# Minibinder mutations at the interface with an Erwinia oxidoreductase

The target was an oxidoreductase from Erwinia, possibly a single domain of it.

Target sequence: MTKLIFILLIALPSWVLANNDSFTLINNNQTFQVTTADLESFPSHDIKTSTNFTPACNFSGALVSDFVRKYNIDTNSKFKIFALDDYSYTVPVNELIKYHALLAYKKDNKYMEIASLGPFATIFPKDDVPELQNLDIDAKTVWMIKSIEVEK

Starting binder sequence: SKKELAFKLIELIKEMRKAKEKGESIEEIKEEFQKVFKELLEVGKDPRLSKFFRFSLERNGLDVELPQ

The two are predicted to dock like this:
Amino acid sequence: MTKLIFILLIALPSWVLANNDSFTLINNNQTFQVTTADLESFPSHDIKTSTNFTPACNFSGALVSDFVRKYNIDTNSKFKIFALDDYSYTVPVNELIKYHALLAYKKDNKYMEIASLGPFATIFPKDDVPELQNLDIDAKTVWMIKSIEVEK
Amino acid sequence: SKKELAFKLIELIKEMRKAKEKGESIEEIKEEFQKVFKELLEVGKDPRLSKFFRFSLERNGLDVELPQ
Repeated sequence: MTKLIFILLIALPSWVLANNDSFTLINNNQTFQVTTADLESFPSHDIKTSTNFTPACNFSGALVSDFVRKYNIDTNSKFKIFALDDYSYTVPVNELIKYHALLAYKKDNKYMEIASLGPFATIFPKDDVPELQNLDIDAKTVWMIKSIEVEK
Repeated sequence: SKKELAFKLIELIKEMRKAKEKGESIEEIKEEFQKVFKELLEVGKDPRLSKFFRFSLERNGLDVELPQ
């Protein structure tokens, strides 16, 4: 029946235009793909801050606190965060929560891409919180996130 | 395109890491990286991405001289 073929054709173009960026979450030997759409299902929060690679910009994303609640992540654990170049940095989950860090997917209201150091980054409110202005803040701000592994 | 060049540079960094870990020469990969990086500078007007790749080389322990 030609009606079924028509429905399939409509579906294909829509998914091609959607943002398909994702990172891998590994928790308790389970693997999840977390897409931009999955992060957008949480309330969106903004942080206006400068970074070591950008002037002051407005970053939008999901609070790490909301993310860990959804995925039942132990707040006493650590995130080992991998970038696309296979570099990793490990940060305590409680620290990300304490400072209201974001899993950011937008900068200045545009979806982040690899050319803008996306698709995802951990963003802290560096400019608004004096104790974050230390030598470690640049390492904690992981750009081009590929995966997050939960470690005890 | 800037996106394509960025992906190429990322892959070259990963290749250099793997070669170095195996005790293999990185010189051919390094030369290709330098070529692609020069193309990035010619395309990009925002130094953010080039600054990131200098940082990426350093944090991966790769000694690659790059133009300014």

All structures and effects on binding were computational predictions, not measurements.

## Contacts around target A115 and L117

Trial 1 introduced K2R in binder helix 1 and L49F in helix 3, where both original residues lay against target A115. Predicted affinity dropped below that of the starting design. R2 only grazed A115, while F49 contacted target I114 and A115. Binder K3 and I10 lost contact with I114, suggesting that the larger ring displaced helix 1.

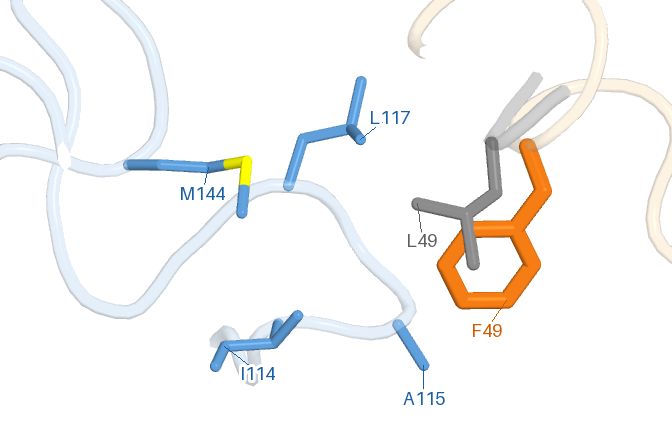
L49F near target I114, A115 and L117, with the old side chain gray, the new one orange and target residues blue. The close-ups each come from a single predicted structure, whose polar contacts are dashed; the description keeps to bonds found in a majority of the models.

Trial 2 combined I10S and R48I. Binder I10 had touched target L84 and I114, and R48 had rested on target F53, S116 and L117, near the like-charged K107. The modelled complex appeared about as stable as the running best, which remained the starting design. S10 kept only L84, and I48 only L117. Relief of charge repulsion may have offset the lost packing.

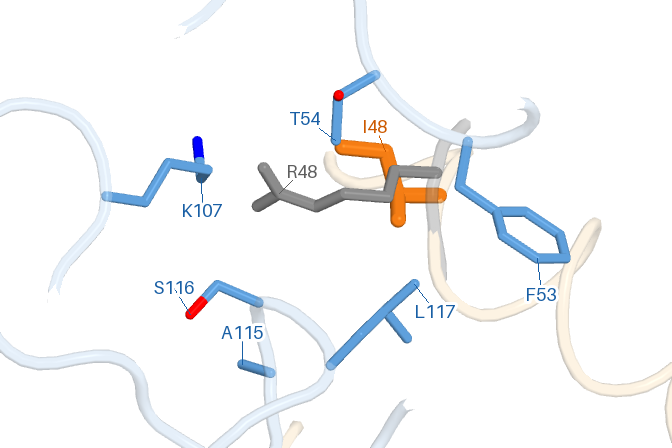
R48I near target F53, K107 and L117.

Trial 3 paired R48D, replacing the same arginine near target K107, with R54E, at a helix 3 position lacking stable target contact. The pair was predicted to win on binding and became the running best. D48 lay against target F53 and T54, while E54 stayed unengaged. Reversing the charge near K107 plausibly helped, although neither mutation was tested alone.

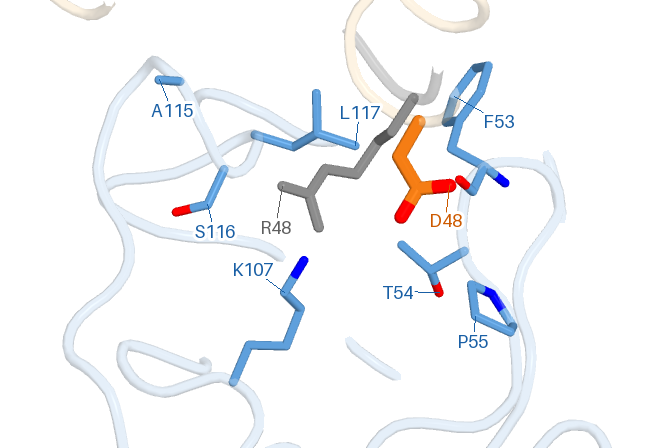
R48D near target F53, T54 and K107.

## Contacts around target D85 and D86

Trial 4 made I10M and R17K in helix 1. Binder I10 now touched target L84, D85 and M144, while R17 hydrogen-bonded to the D85 backbone and formed a salt bridge with target D86. The predicted effect was to reduce binding. M10 kept the same partners, and K17 bonded to the backbone of both aspartates without the salt bridge. Losing that bridge, or adding methionine's flexibility, may have been the cost.

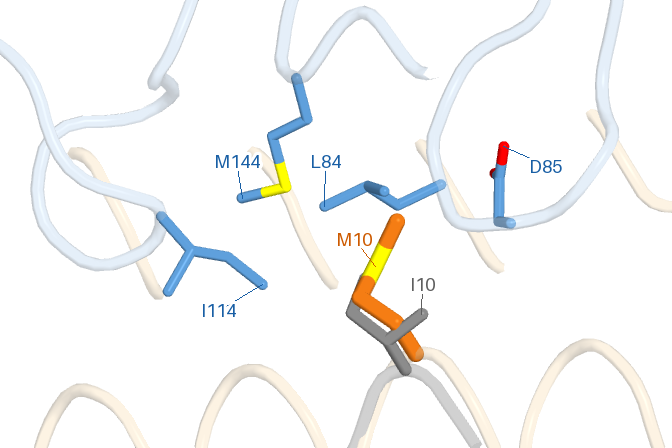
I10M near target L84, D85 and M144.

Trial 5 tested R17M and L49T, replacing the arginine paired with target D86 and the leucine on target A115. The computed interface was far worse than that of the running best. M17 merely brushed target D85, which also lost its hydrogen bond from binder N60. T49 bonded to the A115 backbone, apparently too little to compensate for the lost polar contacts and leucine packing.

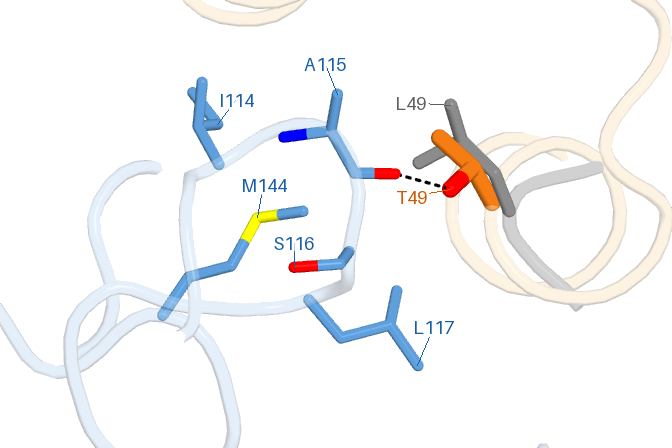
L49T near target I114, A115 and L117.

Trial 6 introduced S56Y and N60H at two helix 3 positions that hydrogen-bonded to target D85. Predicted affinity fell sharply. H60 retained its bond, but Y56 instead pressed against target D85 and Y87, and binder R59 lost its salt bridge to D85. The rings probably crowded the polar network around this aspartate.

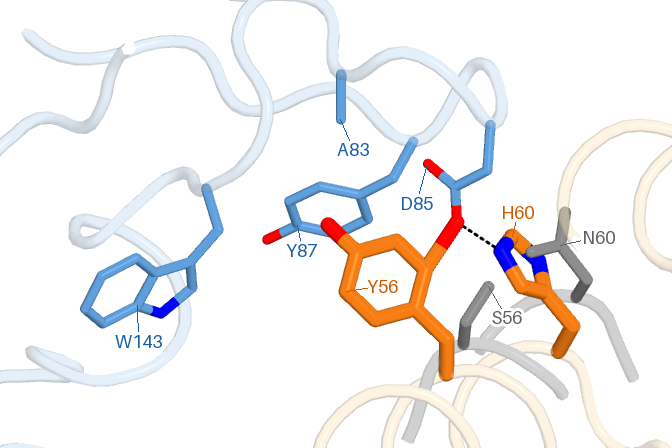
S56Y and N60H near target D85 and Y87.

## Helix 1 and its neighbors on helix 3

Trial 7 made K2D and K3N, where binder K2 rested on target A115 and K3 skimmed target E113 and A115. Predicted affinity was essentially flat, and neither mutation was kept. N3 hydrogen-bonded to E113 and the A115 backbone, while D2 made little contact. Such bonds near a helix end may offer little advantage over bonds to water.

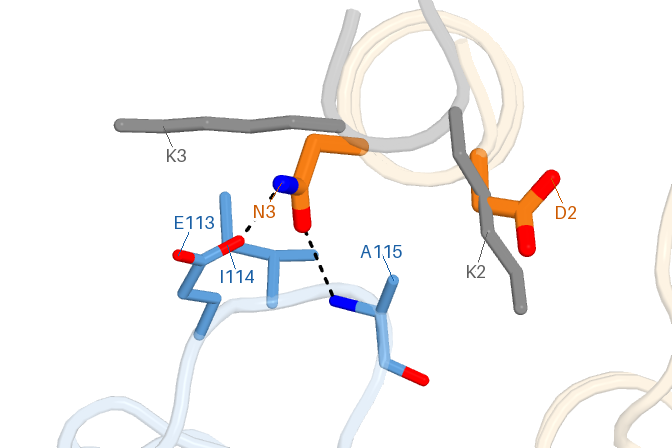
K3N and K2D near target E113, I114 and A115.

Trial 8 combined A6L, at an alanine touching target I114, with R17H, at the arginine engaging target D85 and D86. The modelled complex appeared about as stable as the running best, which was retained. L6 reached target A115 as well as I114, whereas H17 had no lasting contact. Either the added packing compensated, or the arginine's contacts mattered little.

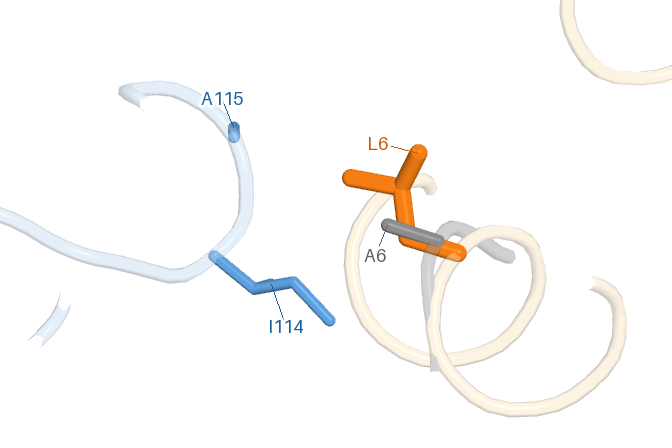
A6L near target I114 and A115.

Trial 9 paired A6P, again beside target I114, with R59Y, replacing an arginine that bridged to target D85 and lay on Y87. The variant was predicted to roughly tie on binding and was not adopted. P6 touched target I114 and A115, and both Y59 and binder F55 contacted Y87. This packing may have balanced the loss of the salt bridge and of binder N60's bond to D85.

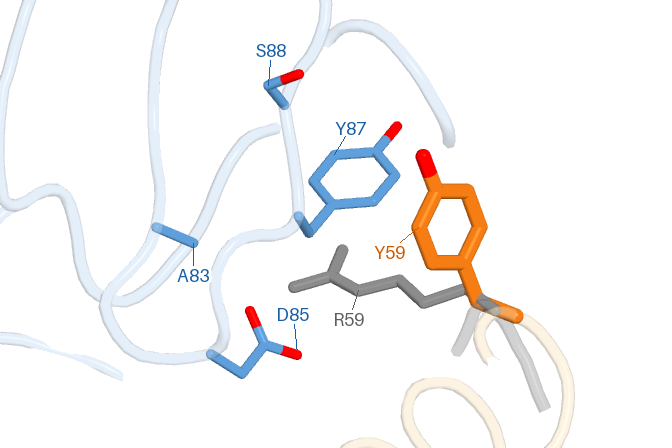
R59Y near target D85 and Y87.

Trial 10 combined I10Y, L49K and R59Y. The original residues had contacted target L84, D85 and M144; target A115; and target D85 and Y87, respectively. The predicted effect was to reduce binding greatly. The binder could not be placed reliably, so its new contacts were unknown. Since R59Y had been tolerated alongside A6P, bulk at position 10 or charge at 49 seemed the likelier cause.

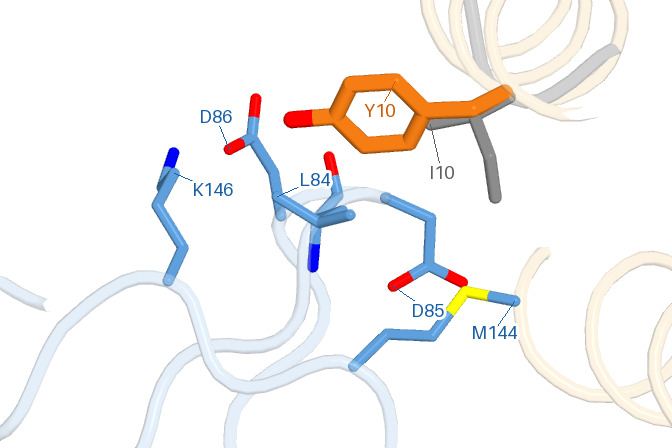
I10Y laid onto the earlier design's pose, near target L84, D85 and M144.

Trial 11 made I13M, K14N and L49A. Binder I13 had grazed target D85, K14 had lain along target D85 and D86, and L49 had covered target A115. The computed interface was far worse. M13 remained marginal, N14 bonded to the target L84 backbone, and A49 scarcely reached A115. Losing both leucine packing and a positive charge beside the aspartates was a plausible explanation.

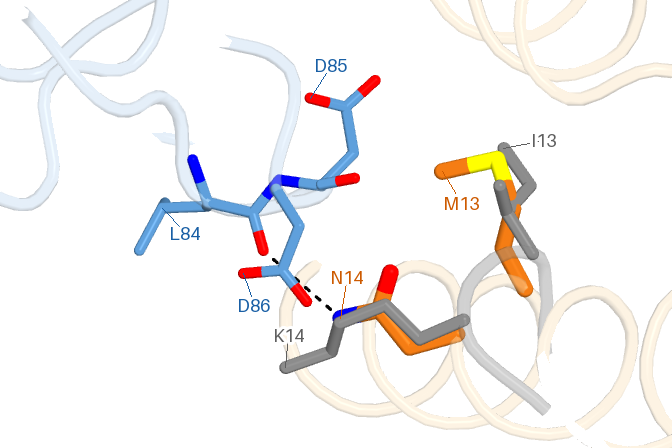
K14N and I13M near target L84, D85 and D86.

Trial 12 introduced K14R and R17K at the two basic helix 1 residues contacting target D85 and D86. Predicted affinity rose, and both were carried forward. R14 kept the lysine's packing and added a hydrogen bond to the target L84 backbone, while K17 held the D85 backbone but lacked the D86 salt bridge. Arginine's longer reach and extra hydrogen-bond donors may have suited position 14, though its contribution was not isolated.

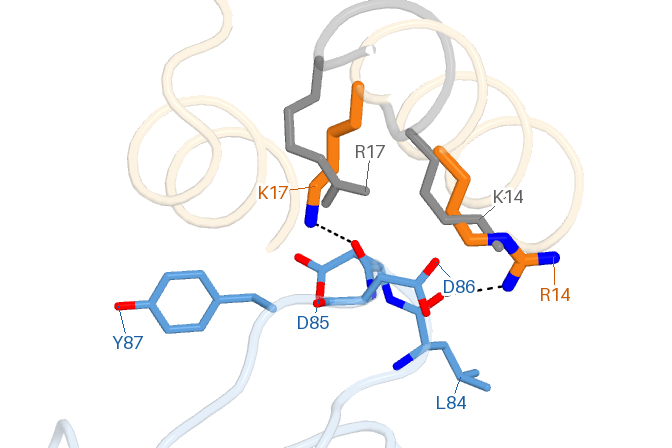
K14R and R17K near target L84, D85 and D86.

## Helix 3 and the surface around target F53

Trial 13 combined K45P, in a binder loop without stable target contact, with F52V and F55M. Both phenylalanines had touched target F53, and F52 also reached target L117 and M144. Predicted affinity went up, making this the running best. V52 contacted target I114, A115 and W143, and M55 lay on F53 and W143. Binder L49 gained I114 and R59 bonded to the W143 backbone, although binder K2 and A6 lost their packing. The smaller side chains may have reseated helix 3, and P45, still unengaged, may have stiffened the loop.

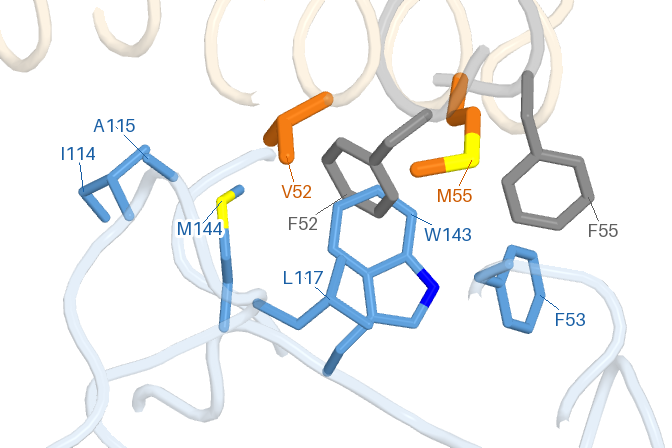
F52V and F55M near target F53, I114, A115 and W143.

Trial 14 tested D46L and R59E. Binder loop residue D46 had skimmed target A115, while R59 engaged target D85, Y87 and W143. The modelled complex appeared far less stable than the running best. No dependable binding arrangement emerged, but repulsion between E59 and target D85 was a reasonable suspect.

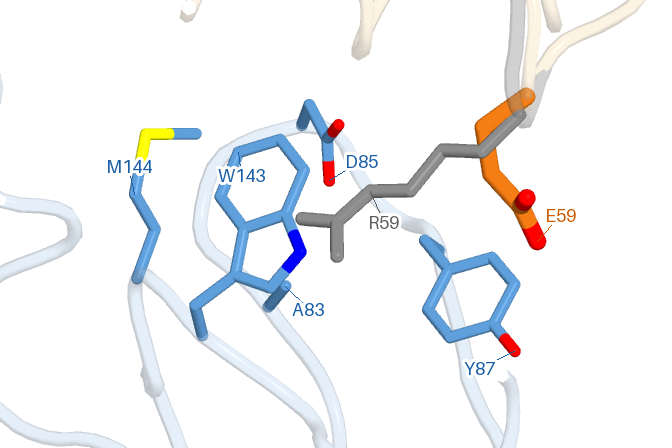
R59E laid onto the earlier design's pose, near target D85, Y87 and W143.

Trial 15 made V52L and R59Q, changing the valine on target I114, A115 and W143 and the arginine paired with target D85. The variant was predicted to lose heavily on binding. L52 kept I114 but shifted to target L117 and M144. Q59 kept target Y87 and offered D85 only a neutral hydrogen bond. Both positions lost W143, which may have compounded the missing charge.

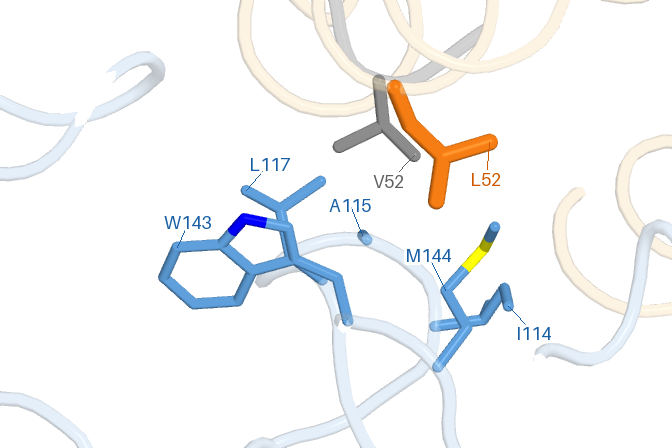
V52L near target I114, L117, W143 and M144.

Trial 16 combined D48V, M55K and R59L. Binder D48 now only grazed target A115, M55 rested on target F53 and W143, and R59 bridged to target D85. The predicted effect was a large reduction in binding. The modelled placement was too uncertain to assign contacts. A charge facing aromatic rings and a hydrocarbon facing an aspartate could both have been mismatches.

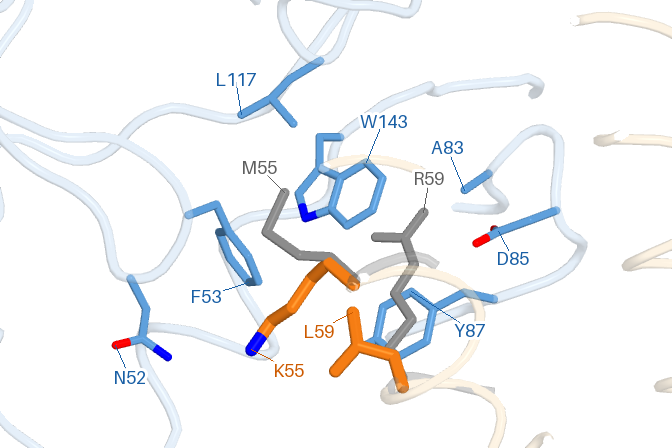
R59L and M55K laid onto the earlier design's pose, near target F53, D85 and W143.

## Binder positions 14, 49 and 51

Trial 17 introduced R14G, L49F and K51T. Binder R14 had engaged target L84, D85 and D86, L49 had touched target I114 and A115, and K51 had no consistent partner. The computed interface was far worse. G14 made only glancing contacts, F49 kept just A115, and T51 brushed target F53. Glycine removed the side chain that bonded to L84 and may also have loosened helix 1, although the other mutations could have contributed.

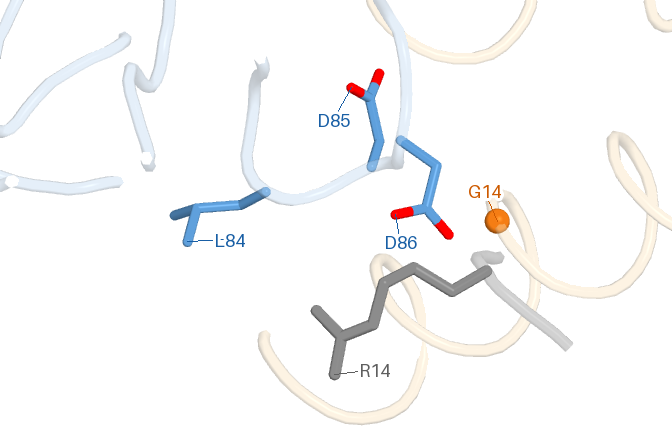
R14G near target L84, D85 and D86.

Trial 18 paired L49S, at the leucine on target I114 and A115, with K51Q, at the unengaged lysine. Predicted affinity fell steeply. Q51 lay against target F53 and bonded to its backbone, but S49 hardly reached A115 and binder V52 lost I114. The new polar contact apparently could not replace the hydrophobic packing.

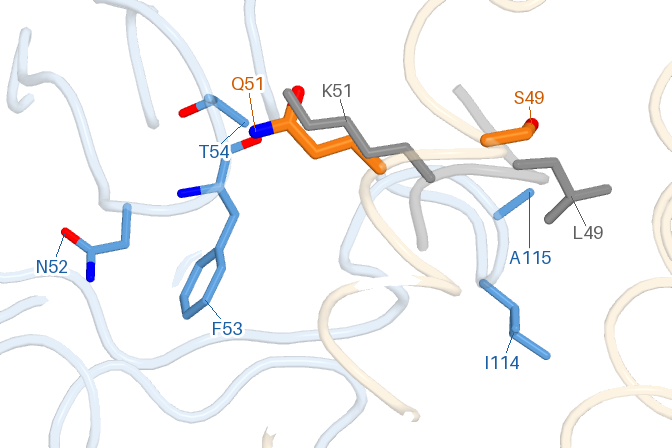
K51Q and L49S near target F53, I114 and A115.

## The whole interface

The overall best design came from trial 13 and carried K14R, R17K, K45P, R48D, F52V, R54E and F55M. It was predicted to bind far better than the start, with a confidently modelled interface.

Final binder sequence: SKKELAFKLIELIREMKKAKEKGESIEEIKEEFQKVFKELLEVGPDPDLSKVFEMSLERNGLDVELPQ

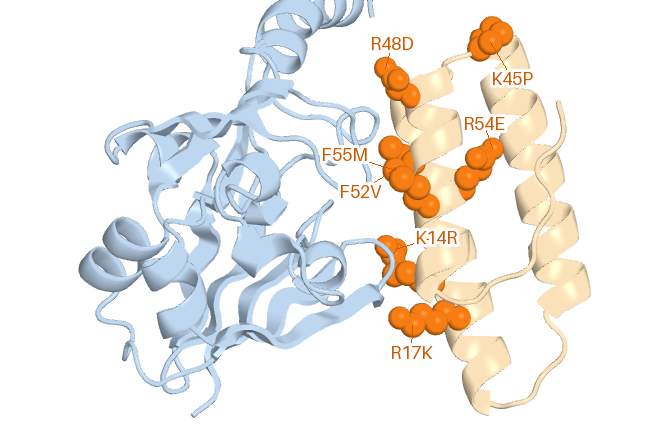
The whole final complex, with the target pale blue, the binder pale orange and side chains that differ from the start as orange spheres.

The predictions favored a binder that surrounded target D85 and D86 with positive charges and hydrogen-bond donors: arginine at binder positions 14 and 59, lysine at the more tolerant 17, and small polar residues at 56 and 60. Beside these, they favored medium-sized nonpolar side chains, binder I10, L49, V52 and M55, over target F53, L84, I114, A115, W143 and M144. Acidic residues at binder positions 48 and 54 were jointly preferred to arginines.

Because mutations always came in groups, the features to avoid were inferences. Every variant that replaced binder L49 was predicted to bind worse. The predictions also disfavored variants with rings at 56 and 60, no positive charge at 14, or glutamate, glutamine or leucine at 59, where tyrosine at best tied.